Interviewer: What chemical problem does this site on the hydrogenase 3 maturation endopeptidase HyCI, from a Candidatus Acetothermia bacterium, pose?

Designer: A binder has to satisfy an exposed strand edge, cover hydrophobic side chains and accommodate the lysines and arginines around them. All structures and outcomes here are computed predictions, unverified by measurement.

Interviewer: The target sequence is: MKVLLGIGNPLARDDGVGVWVAENFRKKGWFSFPARQAPENVIGKIARIRPVLLVAVDAVEMGLEPGEFRRLLPERDRGLWGSTHSLPLWALLKRCVPPSGTIVFLGIQPKDLSLGEGLSPEVEAGARRLLRLLLREELNAIPQLEPEEGE

The starting minibinder, 72 residues long, is: DPYVSFNSDNFEAIVELDKPAAKKLMSALEDFDGYEVEISSSDGSSRIRLKPLTQEDYDKLADRLIDYFRSQ

Predicted complex (target, then binder):
Amino acid sequence: MKVLLGIGNPLARDDGVGVWVAENFRKKGWFSFPARQAPENVIGKIARIRPVLLVAVDAVEMGLEPGEFRRLLPERDRGLWGSTHSLPLWALLKRCVPPSGTIVFLGIQPKDLSLGEGLSPEVEAGARRLLRLLLREELNAIPQLEPEEGE
Amino acid sequence: DPYVSFNSDNFEAIVELDKPAAKKLMSALEDFDGYEVEISSSDGSSRIRLKPLTQEDYDKLADRLIDYFRSQ
Repeated sequence: MKVLLGIGNPLARDDGVGVWVAENFRKKGWFSFPARQAPENVIGKIARIRPVLLVAVDAVEMGLEPGEFRRLLPERDRGLWGSTHSLPLWALLKRCVPPSGTIVFLGIQPKDLSLGEGLSPEVEAGARRLLRLLLREELNAIPQLEPEEGE
Repeated sequence: DPYVSFNSDNFEAIVELDKPAAKKLMSALEDFDGYEVEISSSDGSSRIRLKPLTQEDYDKLADRLIDYFRSQ
């Protein structure tokens, strides 16, 4: 079984992009978690699933054009993951996946983080491109963040 | 294989699977109370929206669904 986790705050514009992706993702063999609130309840359910693959999507400040998305490496890019959220959700997420399982972290570059609902046009377009890749399970087509891009 | 969406914010689970599997699932949940259910069907598939009224019933339902699909 596979899991898609969308993280963020839909009441802060583009900070809701991970939730938007999870709400619009529908694929057989997957569990989807649009997670707006405290991750402990969501983490417990994901751990109960024992997924072979966990894909986590979040808004991440990467210094890219709005709506660009990248695959992030846990140890190298750790400082970027908290740029729009408090605390290291990735440490919690690592505990959800059995040793034989795979976790993939995806960041989408936000534009507008002001109070309000709805994605900016650029971020929505990026989220739709990412969604198409996820529905086709083309994870290797998602570019990895280059060392110079995130610095 | 089913699709399942869990939204704990509004106590909602959505299950999408073929019609025979949906019928089997609903039979397996028949002893579970305290939720609203909406079922829609098209093209041999069913979409089941399960909406418990409390956090406690949502947690039980979500655990029940996870355990059910892990055993299939």

In the first step, are S5Q and I66E predicted to bind better or worse than this incumbent?

Designer: Far worse, with no reliable bound structure. Binder Ile66 lies against target Lys45, Arg48 and Ile49, where glutamate may be too polar, though S5Q could share the blame.

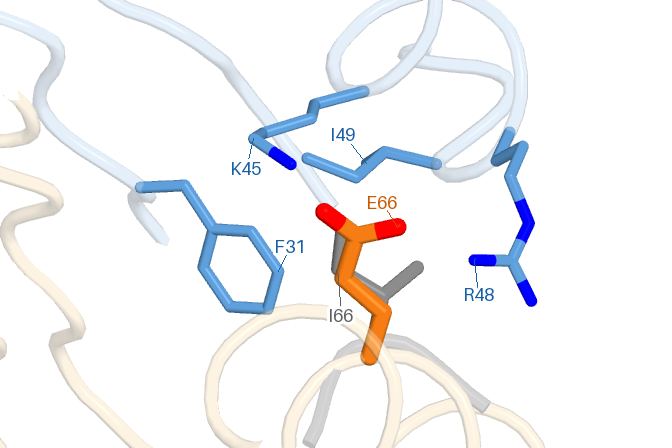
I66E near target Lys45, Arg48 and Ile49, with the old side chain gray, the new one orange and target residues blue. Each close-up shows one of several predicted models, with close polar atoms joined by dashes; a bond that most other predictions lack is treated as absent in the text.

Interviewer: How does binding shift with D1E and N7Q?

Designer: Downward, in the prediction. Binder Glu1 additionally reaches target Lys28, but Gln7 loses asparagine's hydrogen bond to target Arg36 and only grazes Pro34.

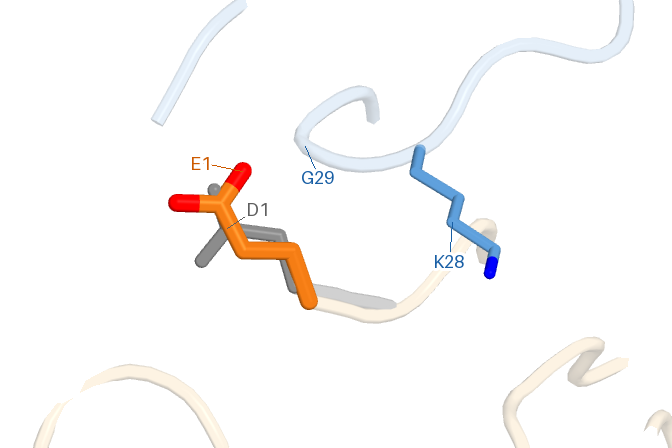
D1E beside target Lys28 and Gly29.

Interviewer: What is the expected effect of I66V and R70W?

Designer: Greatly diminished binding, with no dependable placement. Valine shortens a hydrophobic contact, and tryptophan replaces binder Arg70, which hydrogen-bonds to the backbone of target Arg48. Either could matter.

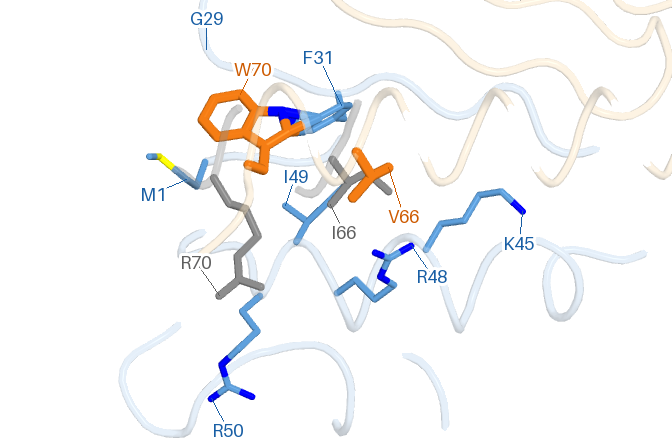
R70W and I66V near target Arg48, Ile49 and Arg50.

Interviewer: Is Y3V with R70A better or worse?

Designer: Predicted to be worse. Binder Val3 loses the ring's contacts with target Phe25 and Ser32, while Ala70 has no lasting contact. Both smaller side chains leave target surface uncovered.

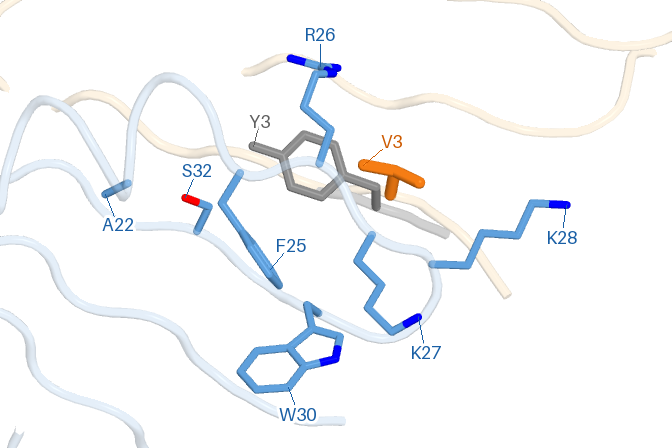
Y3V near target Phe25, Arg26, Lys27 and Ser32.

Interviewer: Does binding shift with S5R and L17I?

Designer: Predicted binding shifts upward, making this the incumbent. Where serine only brushes the target, binder Arg5 lies along its Glu23, Ser32 and Pro34 and hydrogen-bonds to the Glu23 backbone. That reach probably helps, since position 17 stays off the interface, but neither substitution is isolated.

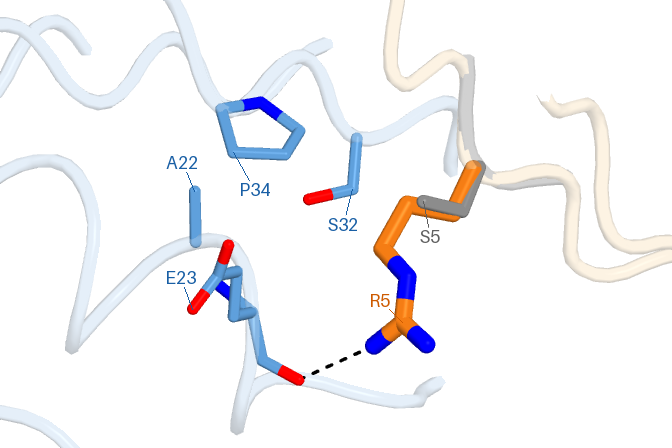
S5R near target Glu23, Ser32 and Pro34.

Interviewer: What should we expect from D59N and D63I?

Designer: Much weaker predicted binding, and no trustworthy complex. Both binder aspartates form salt bridges with target Lys45, and Asp63 also pairs with Arg48. Neutral replacements presumably leave those charges poorly matched.

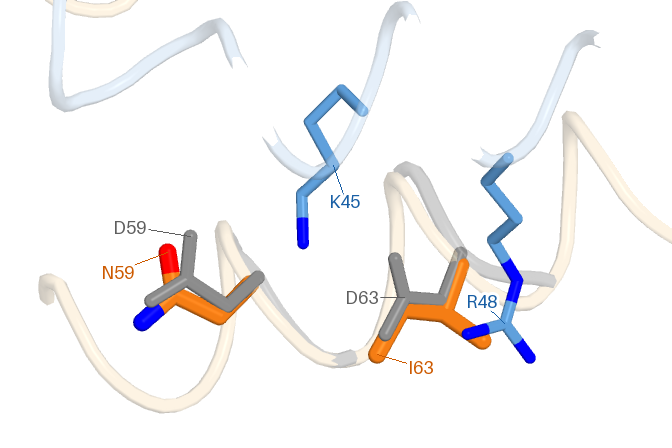
D63I and D59N laid onto the earlier design's pose, near target Lys45 and Arg48.

Interviewer: How do F6K, D9E, E16D and R47K compare with the incumbent?

Designer: Far worse, in a model that finds no convincing arrangement. Lysine puts charge where binder Phe6 meets target Phe31 and Phe33. The acid substitutions also alter the reach toward target Arg36 and Arg26, so the cause is uncertain.

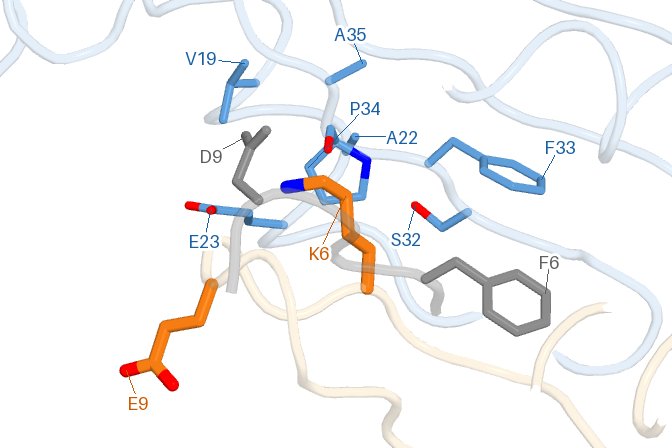
F6K and D9E laid onto the earlier design's pose, near target Ser32, Phe33 and Pro34.

Interviewer: Which way do R5S and I66V move binding?

Designer: Sharply downward, as modelled. Binder Ser5 gives up the hydrogen bond to target Glu23, and Val66 keeps target Arg48 and Ile49 but no longer reaches Lys45.

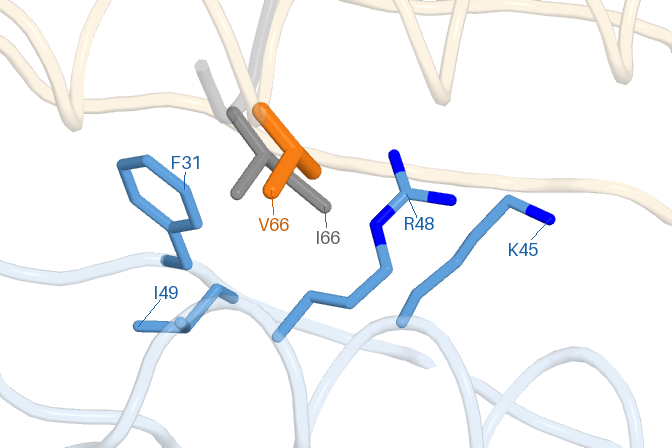
I66V near target Lys45, Arg48 and Ile49.

Interviewer: What is the expected effect of Y3F and E16P?

Designer: Binding is expected to diminish greatly. Binder Phe3 keeps the ring contacts but loses the hydrogen bond to target Phe25. Pro16 forfeits the salt bridge to target Arg26 and may distort its own strand, having no backbone NH.

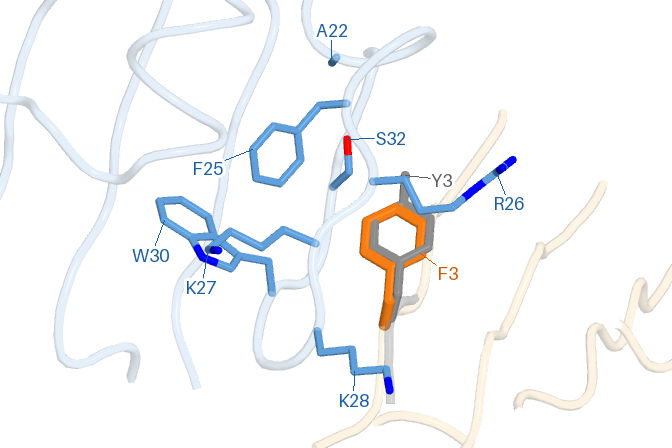
Y3F near target Phe25, Arg26 and Trp30.

Interviewer: Are F6Y and R47N better or worse?

Designer: Far worse, by prediction. Binder Tyr6 retains the contacts with target Phe31 and Phe33, and Asn47 merely skims target Arg26. The contacts don't explain the drop, though a hydroxyl might sit poorly among those rings.

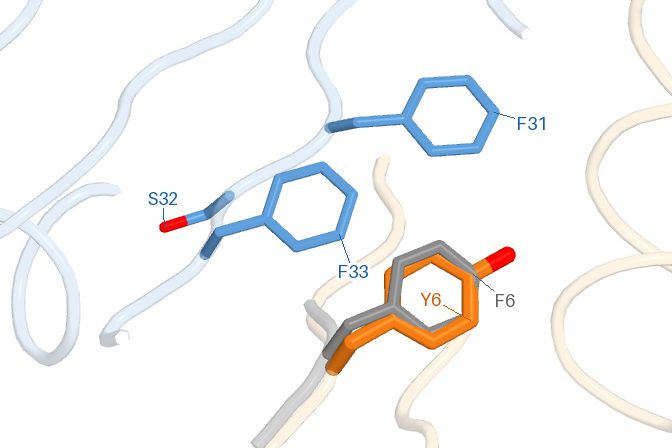
F6Y beside target Phe31, Ser32 and Phe33.

Interviewer: How does binding shift with I66Q and D67Y?

Designer: Computed binding falls steeply, with no credible docking. Glutamine makes the binder's contact with target Ile49 polar, and tyrosine removes its Asp67 salt bridge to target Arg48.

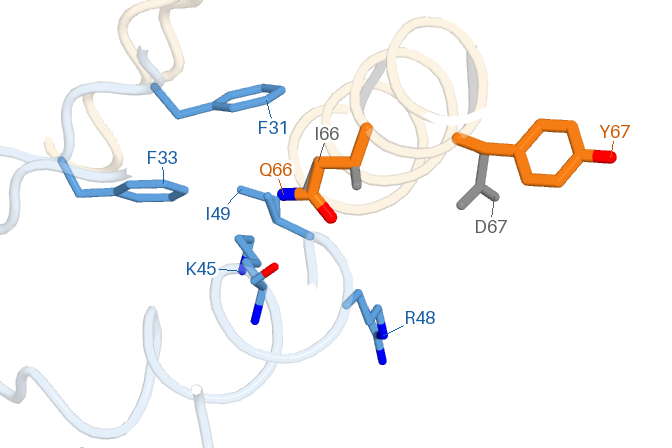
I66Q and D67Y near target Lys45, Arg48 and Ile49.

Interviewer: What do you expect of Y3F with N7D?

Designer: Enhanced binding is predicted, so both are carried forward. Binder Asp7 gains a salt bridge to target Arg36, which may outweigh its closeness to target Glu23. Phe3 keeps its packing, suggesting the tyrosine hydroxyl is dispensable.

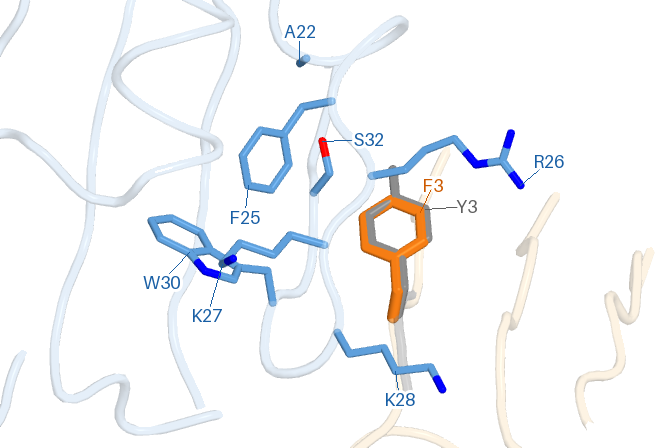
Y3F near target Phe25, Lys27 and Trp30.

Interviewer: Is the variant with D1S, P2A, F6L and F11L better or worse?

Designer: Predicted to be better, and it becomes the incumbent. Binder Ala2 and Leu6 preserve backbone hydrogen bonds to target Gly29 and Ser32, and Leu6 still meets Phe31 and Phe33. Binder Ser1 makes little contact and Leu11 none that persists, while Ile66 gains target Phe31. No single substitution can take the credit.

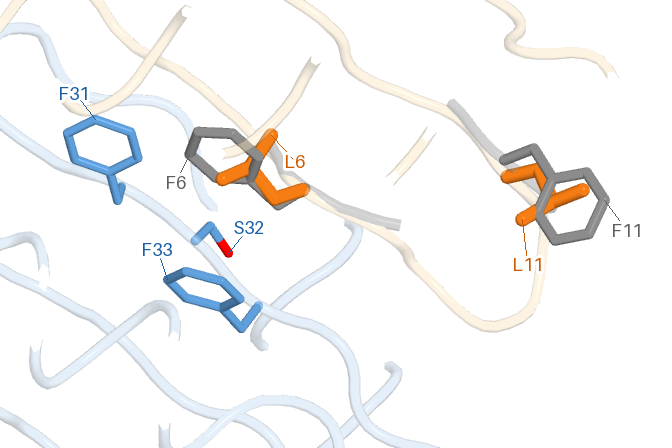
F6L and F11L, with target Phe31, Ser32 and Phe33.

Interviewer: Do A2V, F3D, L6I and D59N shift binding?

Designer: Far downward in the model, which cannot place the binder reliably. Likely contributors are the loss of the binder's ring against target Phe25 and Trp30 and of its charge beside target Lys45.

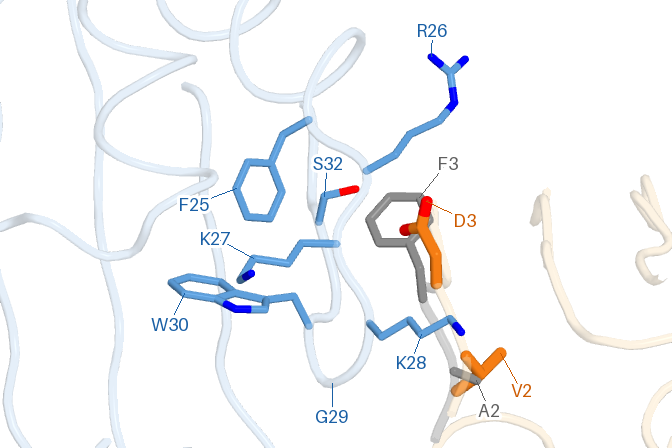
F3D and A2V near target Phe25, Gly29 and Trp30.

Interviewer: What is the expected effect of F3Y and L6E?

Designer: A large predicted loss of binding, and the binder moves. Its Tyr3 regains the hydrogen bond to target Phe25 but loses Trp30. Glu6 sets a carboxylate against target Phe31 and Phe33, probably a costly place to shed water.

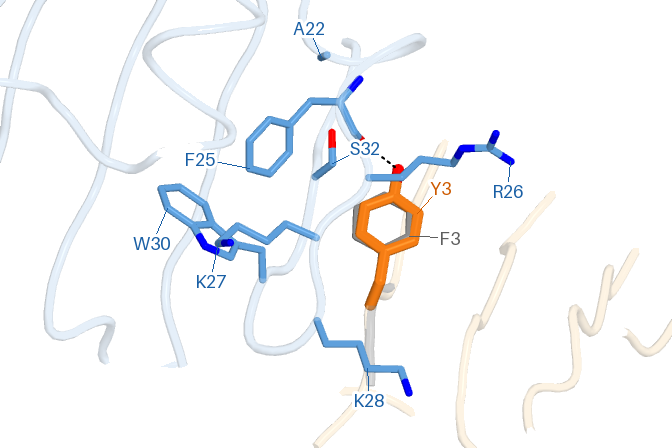
F3Y near target Phe25, Trp30 and Ser32.

Interviewer: Do R5W and A62D fare better or worse?

Designer: Far worse, as computed. Binder Trp5 loses arginine's hydrogen bonds to the backbone of target Ala22 and Glu23. Asp62 adds a salt bridge to target Lys45, but binder Asp59 loses its backbone hydrogen bond there, so the extra acid may crowd the site.

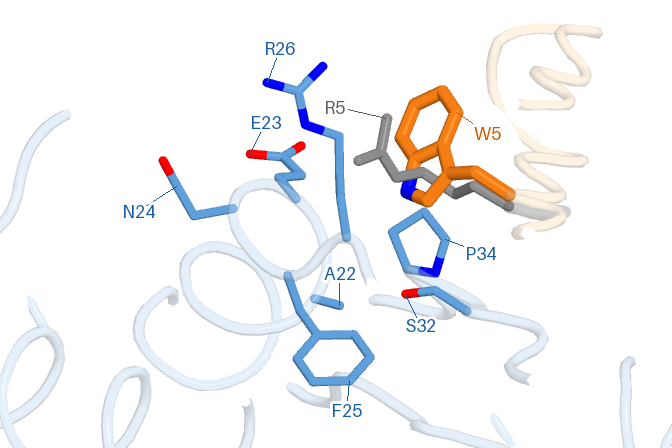
R5W near target Ala22, Glu23, Ser32 and Pro34.

Interviewer: How does binding shift when R5W accompanies R70W?

Designer: It is predicted to shift downward. Binder Trp5 covers target Ala22, Glu23, Ser32 and Pro34, while Trp70 only grazes target Ile49 and Arg50. Both lose arginine's hydrogen bonds to the target backbone, which bulk apparently cannot replace.

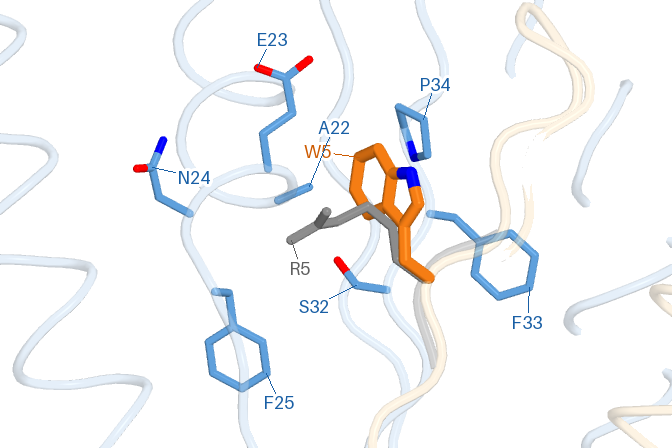
R5W beside target Ala22, Glu23 and Pro34.

Interviewer: What is expected with F3Y and L6N?

Designer: Greatly diminished predicted binding, without a settled complex. Tyrosine serves in earlier incumbents, so suspicion falls on binder Asn6, another polar group at the position facing target Phe31 and Phe33.

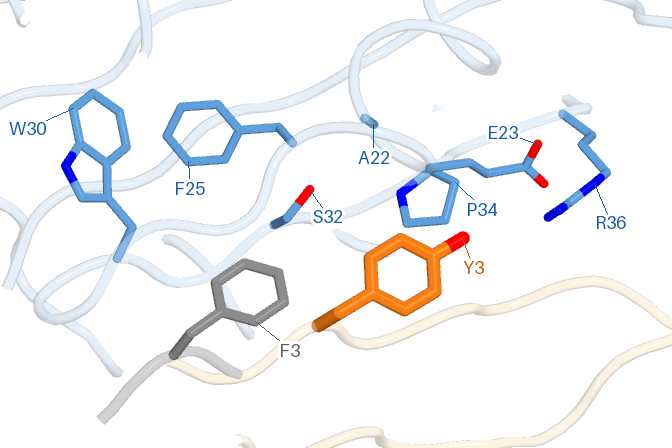
F3Y laid onto the earlier design's pose, near target Phe25, Trp30 and Ser32.

Interviewer: Are A2S, V4A, D63R and F69Y better or worse?

Designer: Far worse is the prediction. Binder Ser2 and Ala4 keep their strand pairing, and Tyr69 settles against target Phe31. Arg63, however, trades salt bridges with target Lys45 and Arg48 for like charge beside Arg48, a plausible cause.

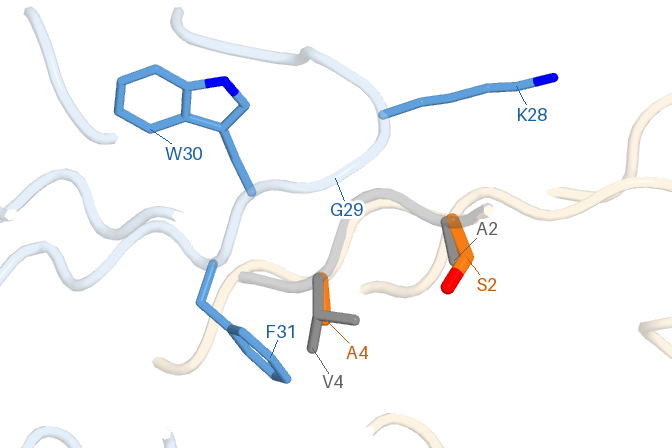
V4A and A2S near target Gly29, Trp30 and Phe31.

Interviewer: Which design is best overall?

Designer: The one carrying D1S, P2A, Y3F, S5R, F6L, N7D, F11L and L17I. It is predicted to bind far better than the start, with a confidently modelled interface.

Its sequence is: SAFVRLDSDNLEAIVEIDKPAAKKLMSALEDFDGYEVEISSSDGSSRIRLKPLTQEDYDKLADRLIDYFRSQ

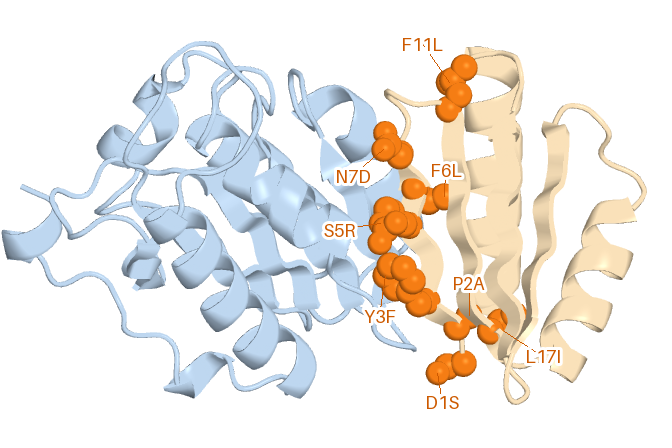
The whole final complex, with the target pale blue, the binder pale orange and side chains that differ from the start as orange spheres.

Interviewer: What does this target want from a binder?

Designer: The predictions favor a strand whose positions 2, 4 and 6 pair with the backbone of target Gly29, Trp30 and Ser32. They favor an aromatic ring at binder position 3, and hydrophobic side chains at Val4, Leu6 and Ile66 around target Phe31, Phe33 and Ile49. Binder Arg5 and Arg70 reach out to hydrogen-bond with the target backbone.

Binder acids meet the surrounding positive charges: Asp7 and Asp9 for target Arg36, Glu16 for Arg26, and Asp59, Asp63 and Asp67 for Lys45 and Arg48.

The predictions argue against polar groups at binder positions 6 and 66, smaller side chains at 3 and 66, tryptophan at 5 or 70, and removing or reversing the charges at 16, 59, 63 and 67. Because the substitutions come in groups, each preference remains an inference.